# Nanobody design against a Prevotellaceae metallohydrolase

Target, a D-Ala-D-Ala carboxypeptidase family metallohydrolase from Prevotellaceae: MLIAGYRSPQLNRKVGGAANSNHLTGCAVDIRTSGYEQAIVYAAILINYAKESQQEFDELLIERNRYGAVWVHFAVRPKDNRHRVNFINA

Starting nanobody, numbered sequentially along the chain: QVQLQESGGGLVQAGGSLRLSCAASGRTFRIYGMGWFRQAPGKEREFVATVFTALGILVYADFVKGRFTLSRDNAKNMVYLQMNSLKPEDTAVYYCGALGRILVGGKLEPRFYWGQGTQVTVSS

Predicted starting complex, target first:
Amino acid sequence: MLIAGYRSPQLNRKVGGAANSNHLTGCAVDIRTSGYEQAIVYAAILINYAKESQQEFDELLIERNRYGAVWVHFAVRPKDNRHRVNFINA
Amino acid sequence: QVQLQESGGGLVQAGGSLRLSCAASGRTFRIYGMGWFRQAPGKEREFVATVFTALGILVYADFVKGRFTLSRDNAKNMVYLQMNSLKPEDTAVYYCGALGRILVGGKLEPRFYWGQGTQVTVSS
């Protein structure tokens, strides 16, 4: 359910995304969380959904800023999905 | 109810190694993720490493930089954290965390569980 969204070019540059990334085409979502517990729950749900539905995904990033806020970035592409899962200090 | 038992902490000199273990037991339909967090005195708990079981995906915090390796014993619901090249900055209480799916009121719901922690102290 949390597969789609839009990310402005300005936000994309601030988090290190490429200018022509799926984030700019509306294939990504950033999901706010209350912290690491919720972020891990969301990540597990998304990964488990991808496995059970046999759907590909490009990125699942657990991101934390300098103020301690944590969110989950989830992105899909029409093709060439990487299944990239990582933790990023943004 | 899921219970987590950590072991393997202790005192070690800088540059040394420790291996942490965590066993999950209790009633759960499935463990979806297990991993390690740490908390130094006066600091917030921070992410160290986790494995997501659905696709066997391993995720590490940036500060690990290849020094720690998370591994998993699928048959036993155990994870291990091999910590090498330890630095004084790694001194913290290390907590095992696990995400389980348990039956609550006839529905399967996710629940996150923490262990009691194991102290790691790295002296210079």

None of these binders was made or assayed, so every structure and binding effect described is a prediction.

## CDR2 and CDR1 at the target helix

The first mutant combined F52I, I57F and V59W in CDR2. Binder F52 lay against the target's helical I40, A43, A44 and I47, binder I57 touched target I47 and V85, and binder V59 covered the target strand at V85, N86 and F87. The combination was predicted to be severely damaging. No reliable complex emerged, and the loss could not be assigned to any one change.

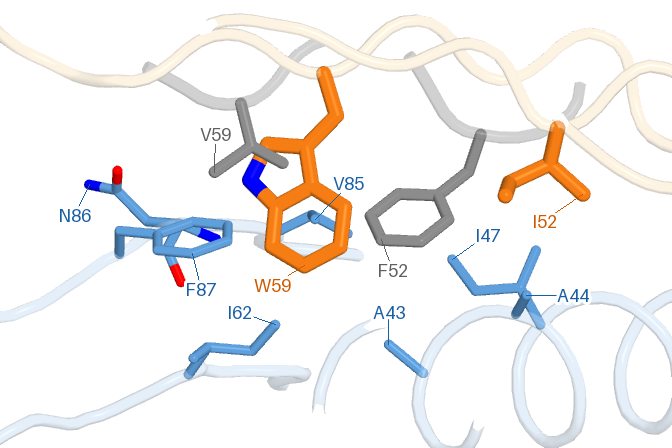
V59W and F52I near target A43, A44, I47, V85 and F87, with old side chains gray, new ones orange and target residues blue. Only one of the repeated predictions is pictured each time, with dashes for its possible hydrogen bonds; the text goes by what most predictions agree on, which may be fewer bonds.

F52I was then tested alone, removing the ring that spanned target I40 to I47. This mutant came out far behind in the prediction, again without a dependable pose. Isoleucine is hydrophobic too, but its shorter, branched shape probably could not cover the floor left by the target's small alanines.

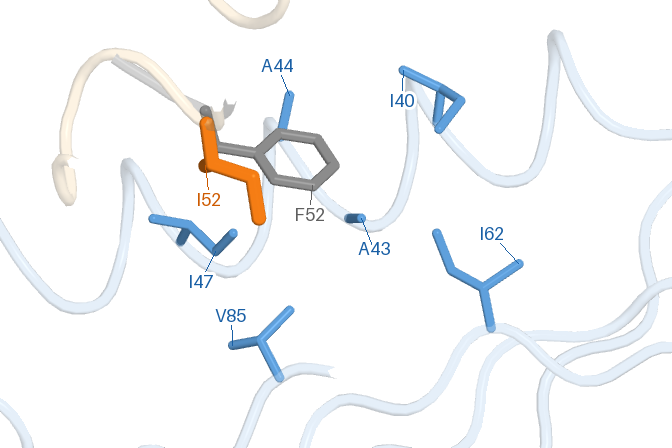
F52I, overlaid on the starting pose, with target I40, A43, A44 and I47.

Y32F and T50R altered a CDR1 tyrosine resting on target N48 and a CDR2 threonine that only grazed target I40. The pair was predicted to be highly damaging, and its placement was uncertain. A long, charged arginine may have been hard to accommodate beside the nonpolar I40, though the lost tyrosine hydroxyl could also have mattered.

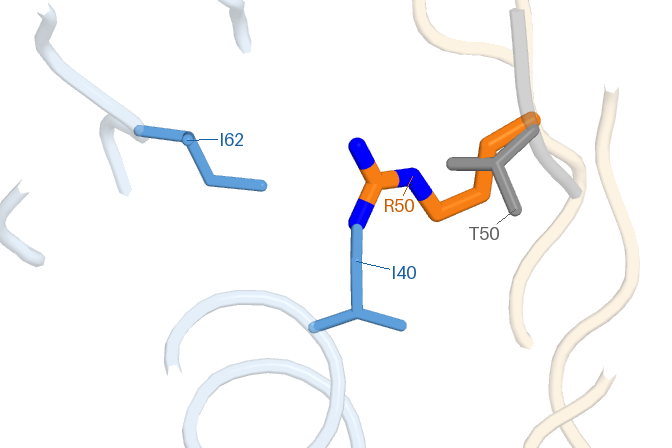
T50R, overlaid on the starting pose, with target I40 and I62.

F52L, I57V and V59L put different aliphatic side chains at the CDR2 positions covering the helix and the V85–F87 strand. The mutant fell far behind in the prediction. It had no trustworthy pose, which suggested that keeping this surface hydrophobic was not enough without the appropriate shapes.

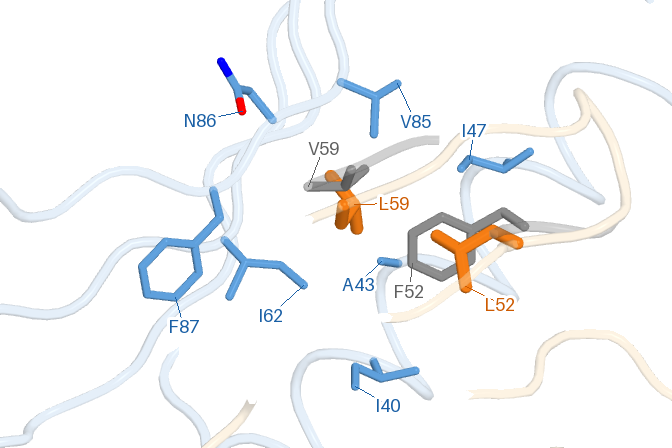
F52L and V59L with target I40, A43, I47, V85 and F87.

Y32W enlarged the CDR1 ring that touched target N48. It was predicted to be advantageous, and the mutant replaced the starting design as the current lead. The tryptophan kept N48 and also reached target A44 and I45, while binder L99 gained target I40. The broader indole probably covered nonpolar helix surface that tyrosine had left exposed.

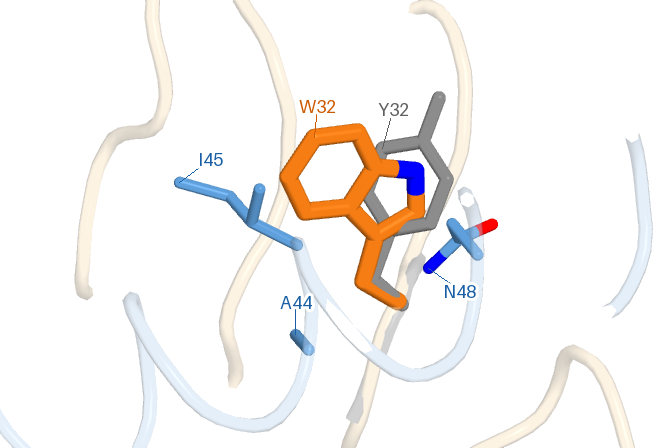
Y32W with target A44, I45 and N48.

## CDR3 and the target strand

L99N and F112Y added polarity to CDR3, where binder L99 met target I40 and V41 and binder F112 met target E37 and I40. Together they were predicted to be very damaging. The mutant could not be placed with confidence. Burying an amide or hydroxyl against nonpolar side chains costs hydration, a plausible penalty for either change.

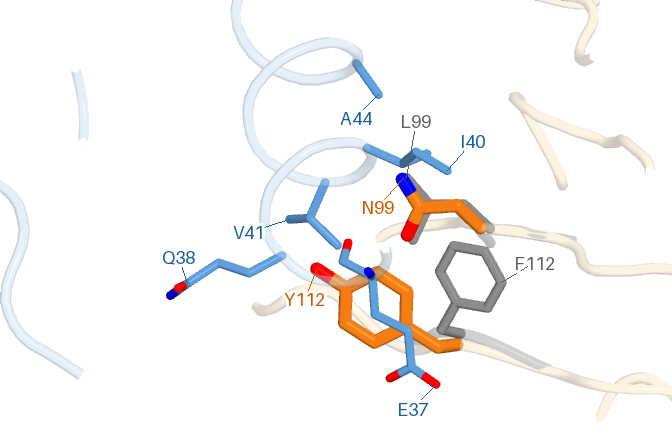
F112Y and L99N, overlaid on the lead's pose, with target E37, I40 and V41.

V59E introduced a charge in place of the valine lying across target V85, N86 and F87. It came out behind the current lead in the prediction. The glutamate retained V85 and N86 but lost F87, and several contacts elsewhere rearranged. This largely nonpolar stretch of strand apparently offered the carboxylate no compensating partner.

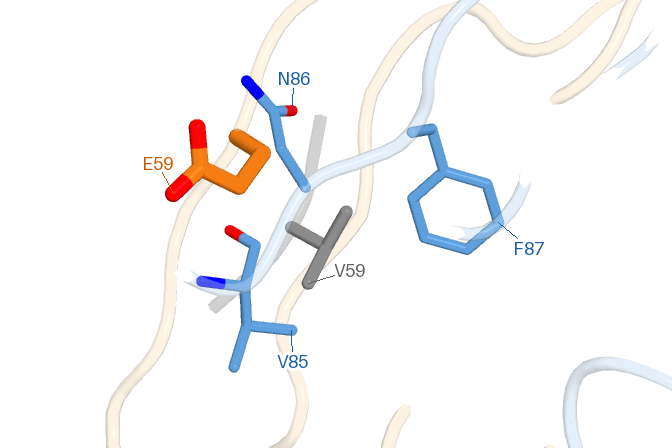
V59E with target V85, N86 and F87.

K107T replaced a CDR3 lysine that had no persistent contact with the target. The change was predicted to be tolerated, with essentially no difference, and was not kept. Threonine made no lasting contact either, as expected for a position outside the interface.

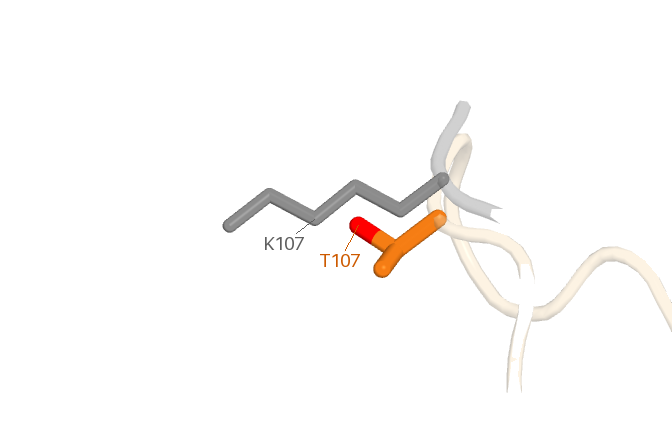
K107T, with no target residue near enough to be drawn.

## The K51 edge and the neighboring core

The next mutant carried W32Y, F52L and A54W. Binder W32 covered target A44, I45 and N48, and binder F52 occupied the center of the helix. Binder A54 touched target I47, N48 and K51, with a backbone hydrogen bond to K51. The set was predicted to be damaging.

In a shifted pose, binder W54 contacted target A44 and I47, hydrogen-bonded to N48 and kept the backbone bond. Binder Y32, however, lost steady contact, and L52 merely brushed target V85. The new tryptophan seemingly could not make up for the helix coverage lost at those positions.

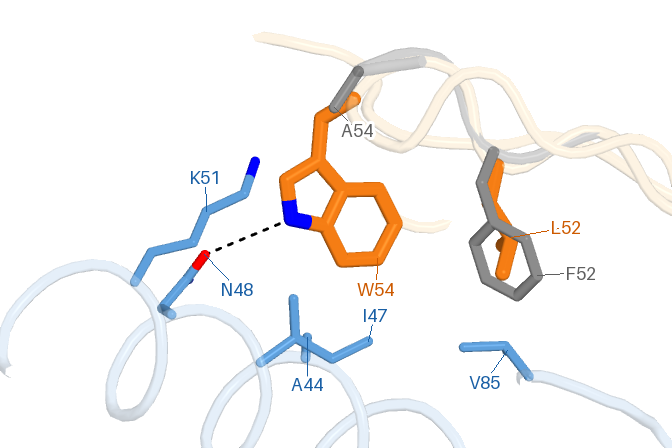
A54W and F52L with target A44, I47, N48, K51 and V85, the old binder overlaid on the new pose.

A54P and L55D changed that same alanine and its neighbor, a leucine against target I47 and K51. The prediction put this mutant level with the current lead, so the changes were tolerated but not adopted. Binder P54 touched only K51, without the backbone hydrogen bond, and D55 formed a salt bridge to that lysine. The charge pair may have offset the lost interactions.

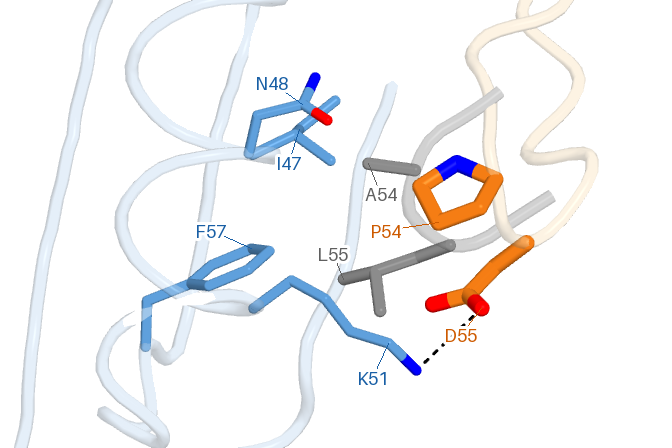
A54P and L55D with target I47, N48 and K51.

V59T, P110Y and F112V altered the binder's valine on the target strand, its proline beside target V41 and its phenylalanine over target E37 and I40. This mutant came out behind in the prediction. Binder T59 hydrogen-bonded to target N86, Y110 reached target V41, A44 and I45, and V112 kept the old partners. But the pose moved, taking binder F52 off target A43 and A44 and binder W32 off target I45. Those losses may have outweighed the gains.

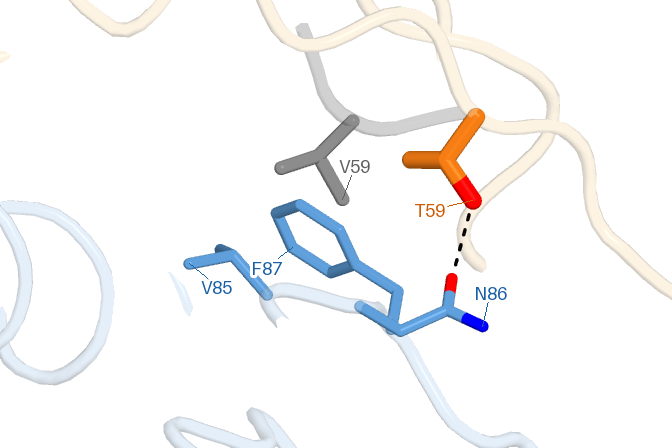
V59T with target V85, N86 and F87.

R30A removed a binder arginine with no steady target contact, while F52W and V59F enlarged the side chains over the helix and strand. The trio was predicted to be damaging. Binder A30 stayed out of contact and F59 kept the valine's partners, but W52 no longer touched target I40, and binder W32 lost target I45 and N48. The extra bulk perhaps disturbed how the nanobody sat on the helix.

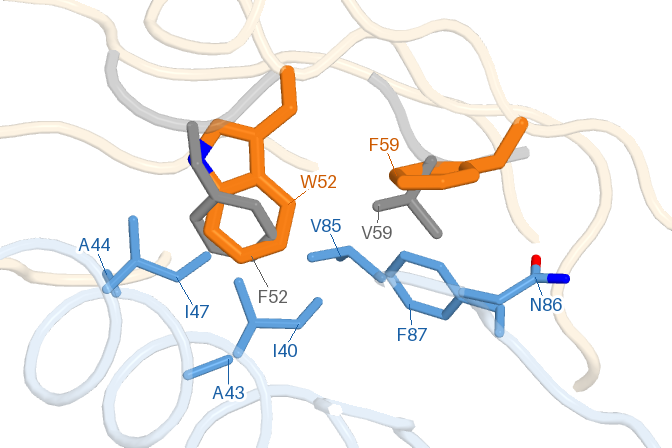
F52W and V59F with target I40, A43, A44, I47, V85 and F87.

A54V and G100L enlarged the CDR2 alanine beside target I47, N48 and K51 and a CDR3 glycine with no lasting contact. The mutant came out ahead in the prediction and became the current lead.

Binder V54 kept the alanine's neighbors, though not its backbone hydrogen bond, and L100 made no steady contact. Elsewhere, binder E44 and R45 engaged target R64, binder T50 reached target F87, and binder F47 left target Y36. Valine may have filled its site better, or leucine may have restrained CDR3, but the contacts did not settle which.

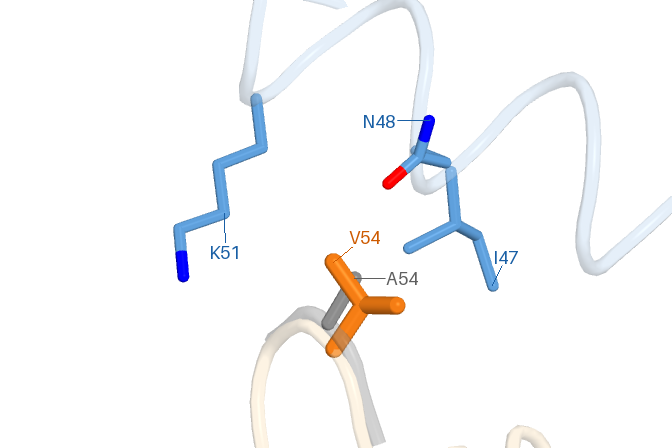
A54V with target I47, N48 and K51.

F52G and F112V removed the binder ring over the helix center, which by then also touched target V85, and the ring over target E37 and I40. A large loss followed in the prediction, leaving the mutant far behind and without a credible pose. F112V had appeared earlier in a less damaging mutant, so the cavity left by glycine was the likelier cause.

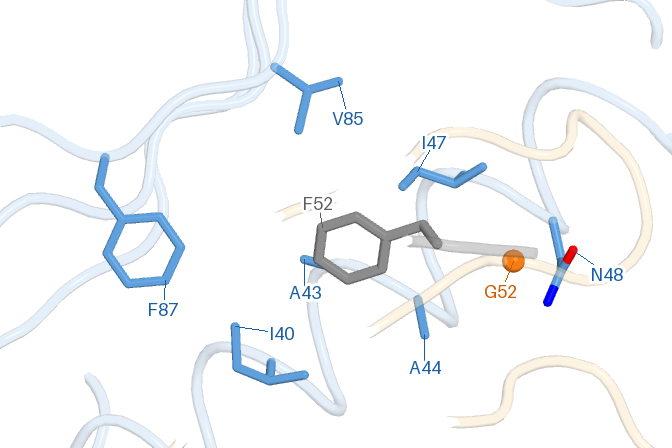
F52G with target I40, A43, A44, I47 and V85.

F52Y, L55F and F112W instead added bulk at both phenylalanines and at the binder leucine touching target I47 and K51. These changes were predicted to be severely damaging. No convincing complex formed in the model. Crowding or a buried hydroxyl at binder position 52 could have been responsible, but neither was tested separately.

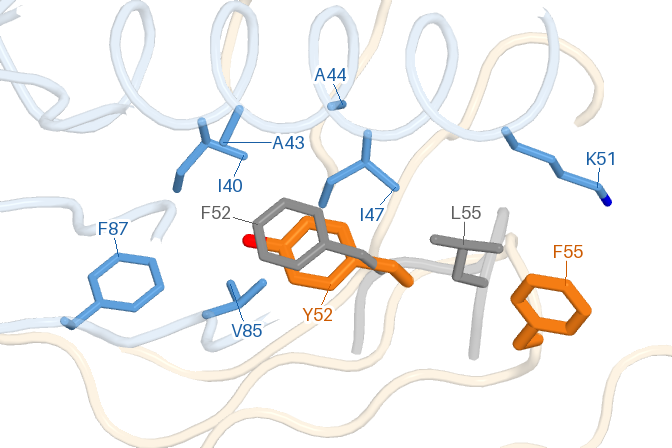
F52Y and L55F, overlaid on the lead's pose, with target I40, A43, A44, I47 and K51.

## Positions around the helix center

G33Y, L55E and I57Y changed a CDR1 glycine without steady contacts, the CDR2 leucine at target I47 and K51, and the CDR2 isoleucine at target I47 and V85. The combination was predicted to be advantageous, and all three changes passed into the current lead.

Binder Y33 touched target I40, and E55 lay against target K51. Binder Y57 kept I47 and V85, extended to the target loop residues F57 and H83, and hydrogen-bonded to H83. Although binder V54 lost target N48, the wider coverage and the acid near a lysine offered plausible reasons for the gain.

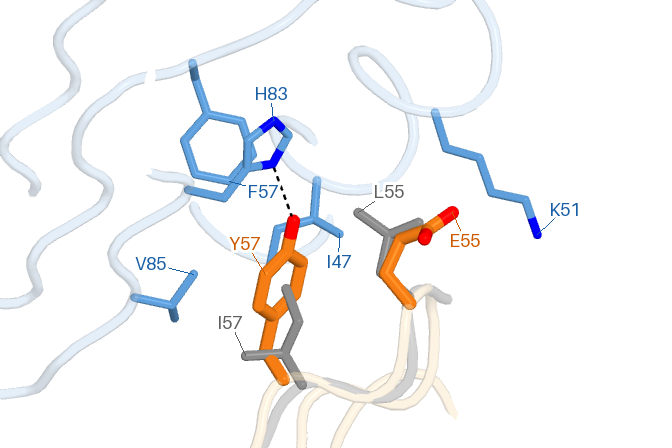
I57Y and L55E with target I47, K51, F57, H83 and V85.

Y33A trimmed the new CDR1 ring that rested on target I40. It was predicted to be tolerated, with no clear gain or loss, and the current lead kept its tyrosine. The alanine hardly reached I40, while binder E55 formed a salt bridge with target K51. The ring thus seemed dispensable, pointing to L55E, I57Y or both as the main source of the preceding gain.

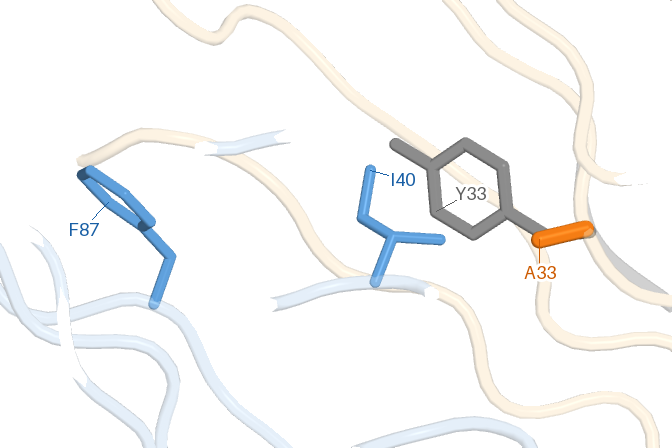
Y33A with target I40 and F87.

F52M and Y57W replaced the binder's central phenylalanine on the helix and its tyrosine spanning target I47, F57, H83 and V85. The mutant came out far behind in the prediction. Binder M52 only skimmed target I47 and V85, and W57 lost both I47 and the hydrogen bond to H83. Either loss could have contributed.

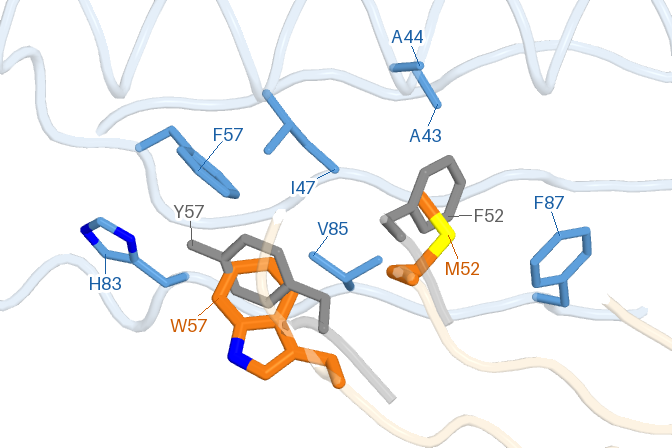
Y57W and F52M with target A43, A44, I47, F57, H83 and V85.

F52M alone exchanged the ring touching target I40, A43, A44, I47 and V85 for a flexible thioether, leaving binder Y57 intact. It was predicted to be highly damaging. Methionine held only I47, and binder V54 lost target I47 and K51. This change was enough for a large loss without Y57W, probably because the rigid ring both filled its site and positioned the rest of CDR2.

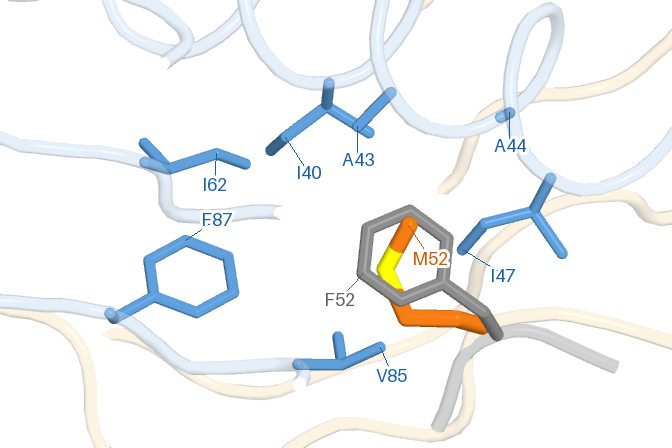
F52M with target I40, A43, A44, I47 and V85.

## What the target wants from a binder

The best design carried Y32W, G33Y, A54V, L55E, I57Y and G100L. It came out far ahead of the start in the prediction, with a confidently modelled interface.

Final nanobody: QVQLQESGGGLVQAGGSLRLSCAASGRTFRIWYMGWFRQAPGKEREFVATVFTVEGYLVYADFVKGRFTLSRDNAKNMVYLQMNSLKPEDTAVYYCGALLRILVGGKLEPRFYWGQGTQVTVSS

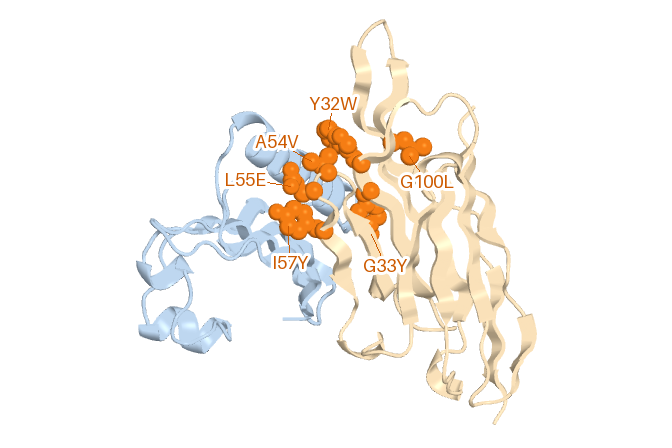
The final complex, with the target pale blue, the binder pale orange and side chains that differ from the start as orange spheres.

Above all, the predictions favored phenylalanine at binder position 52, over target I40, A43, A44, I47 and V85. Every mutant that replaced it fell behind, and isoleucine and methionine each did so alone. Beside it, they favored tryptophan over tyrosine at binder position 32, covering target A44, I45 and N48.

At the edge, the favored design had a tyrosine at binder position 57, reaching target F57 and H83, with a small hydrophobic residue at 54 and an acid at 55 facing target K51. These arrived alongside other changes, so their individual worth remained uncertain. Binder positions 33 and 107 each accepted a smaller side chain with little predicted effect.

The predictions also favored keeping binder V59 on the target strand, and L99 and F112 around target E37, I40 and V41. Binder W114, hydrogen-bonded to target E37, was never varied. They argued against a negative charge at binder position 59 and, less directly, against polar groups beside target I40 or new contacts gained at the expense of F52 and W32 on the helix.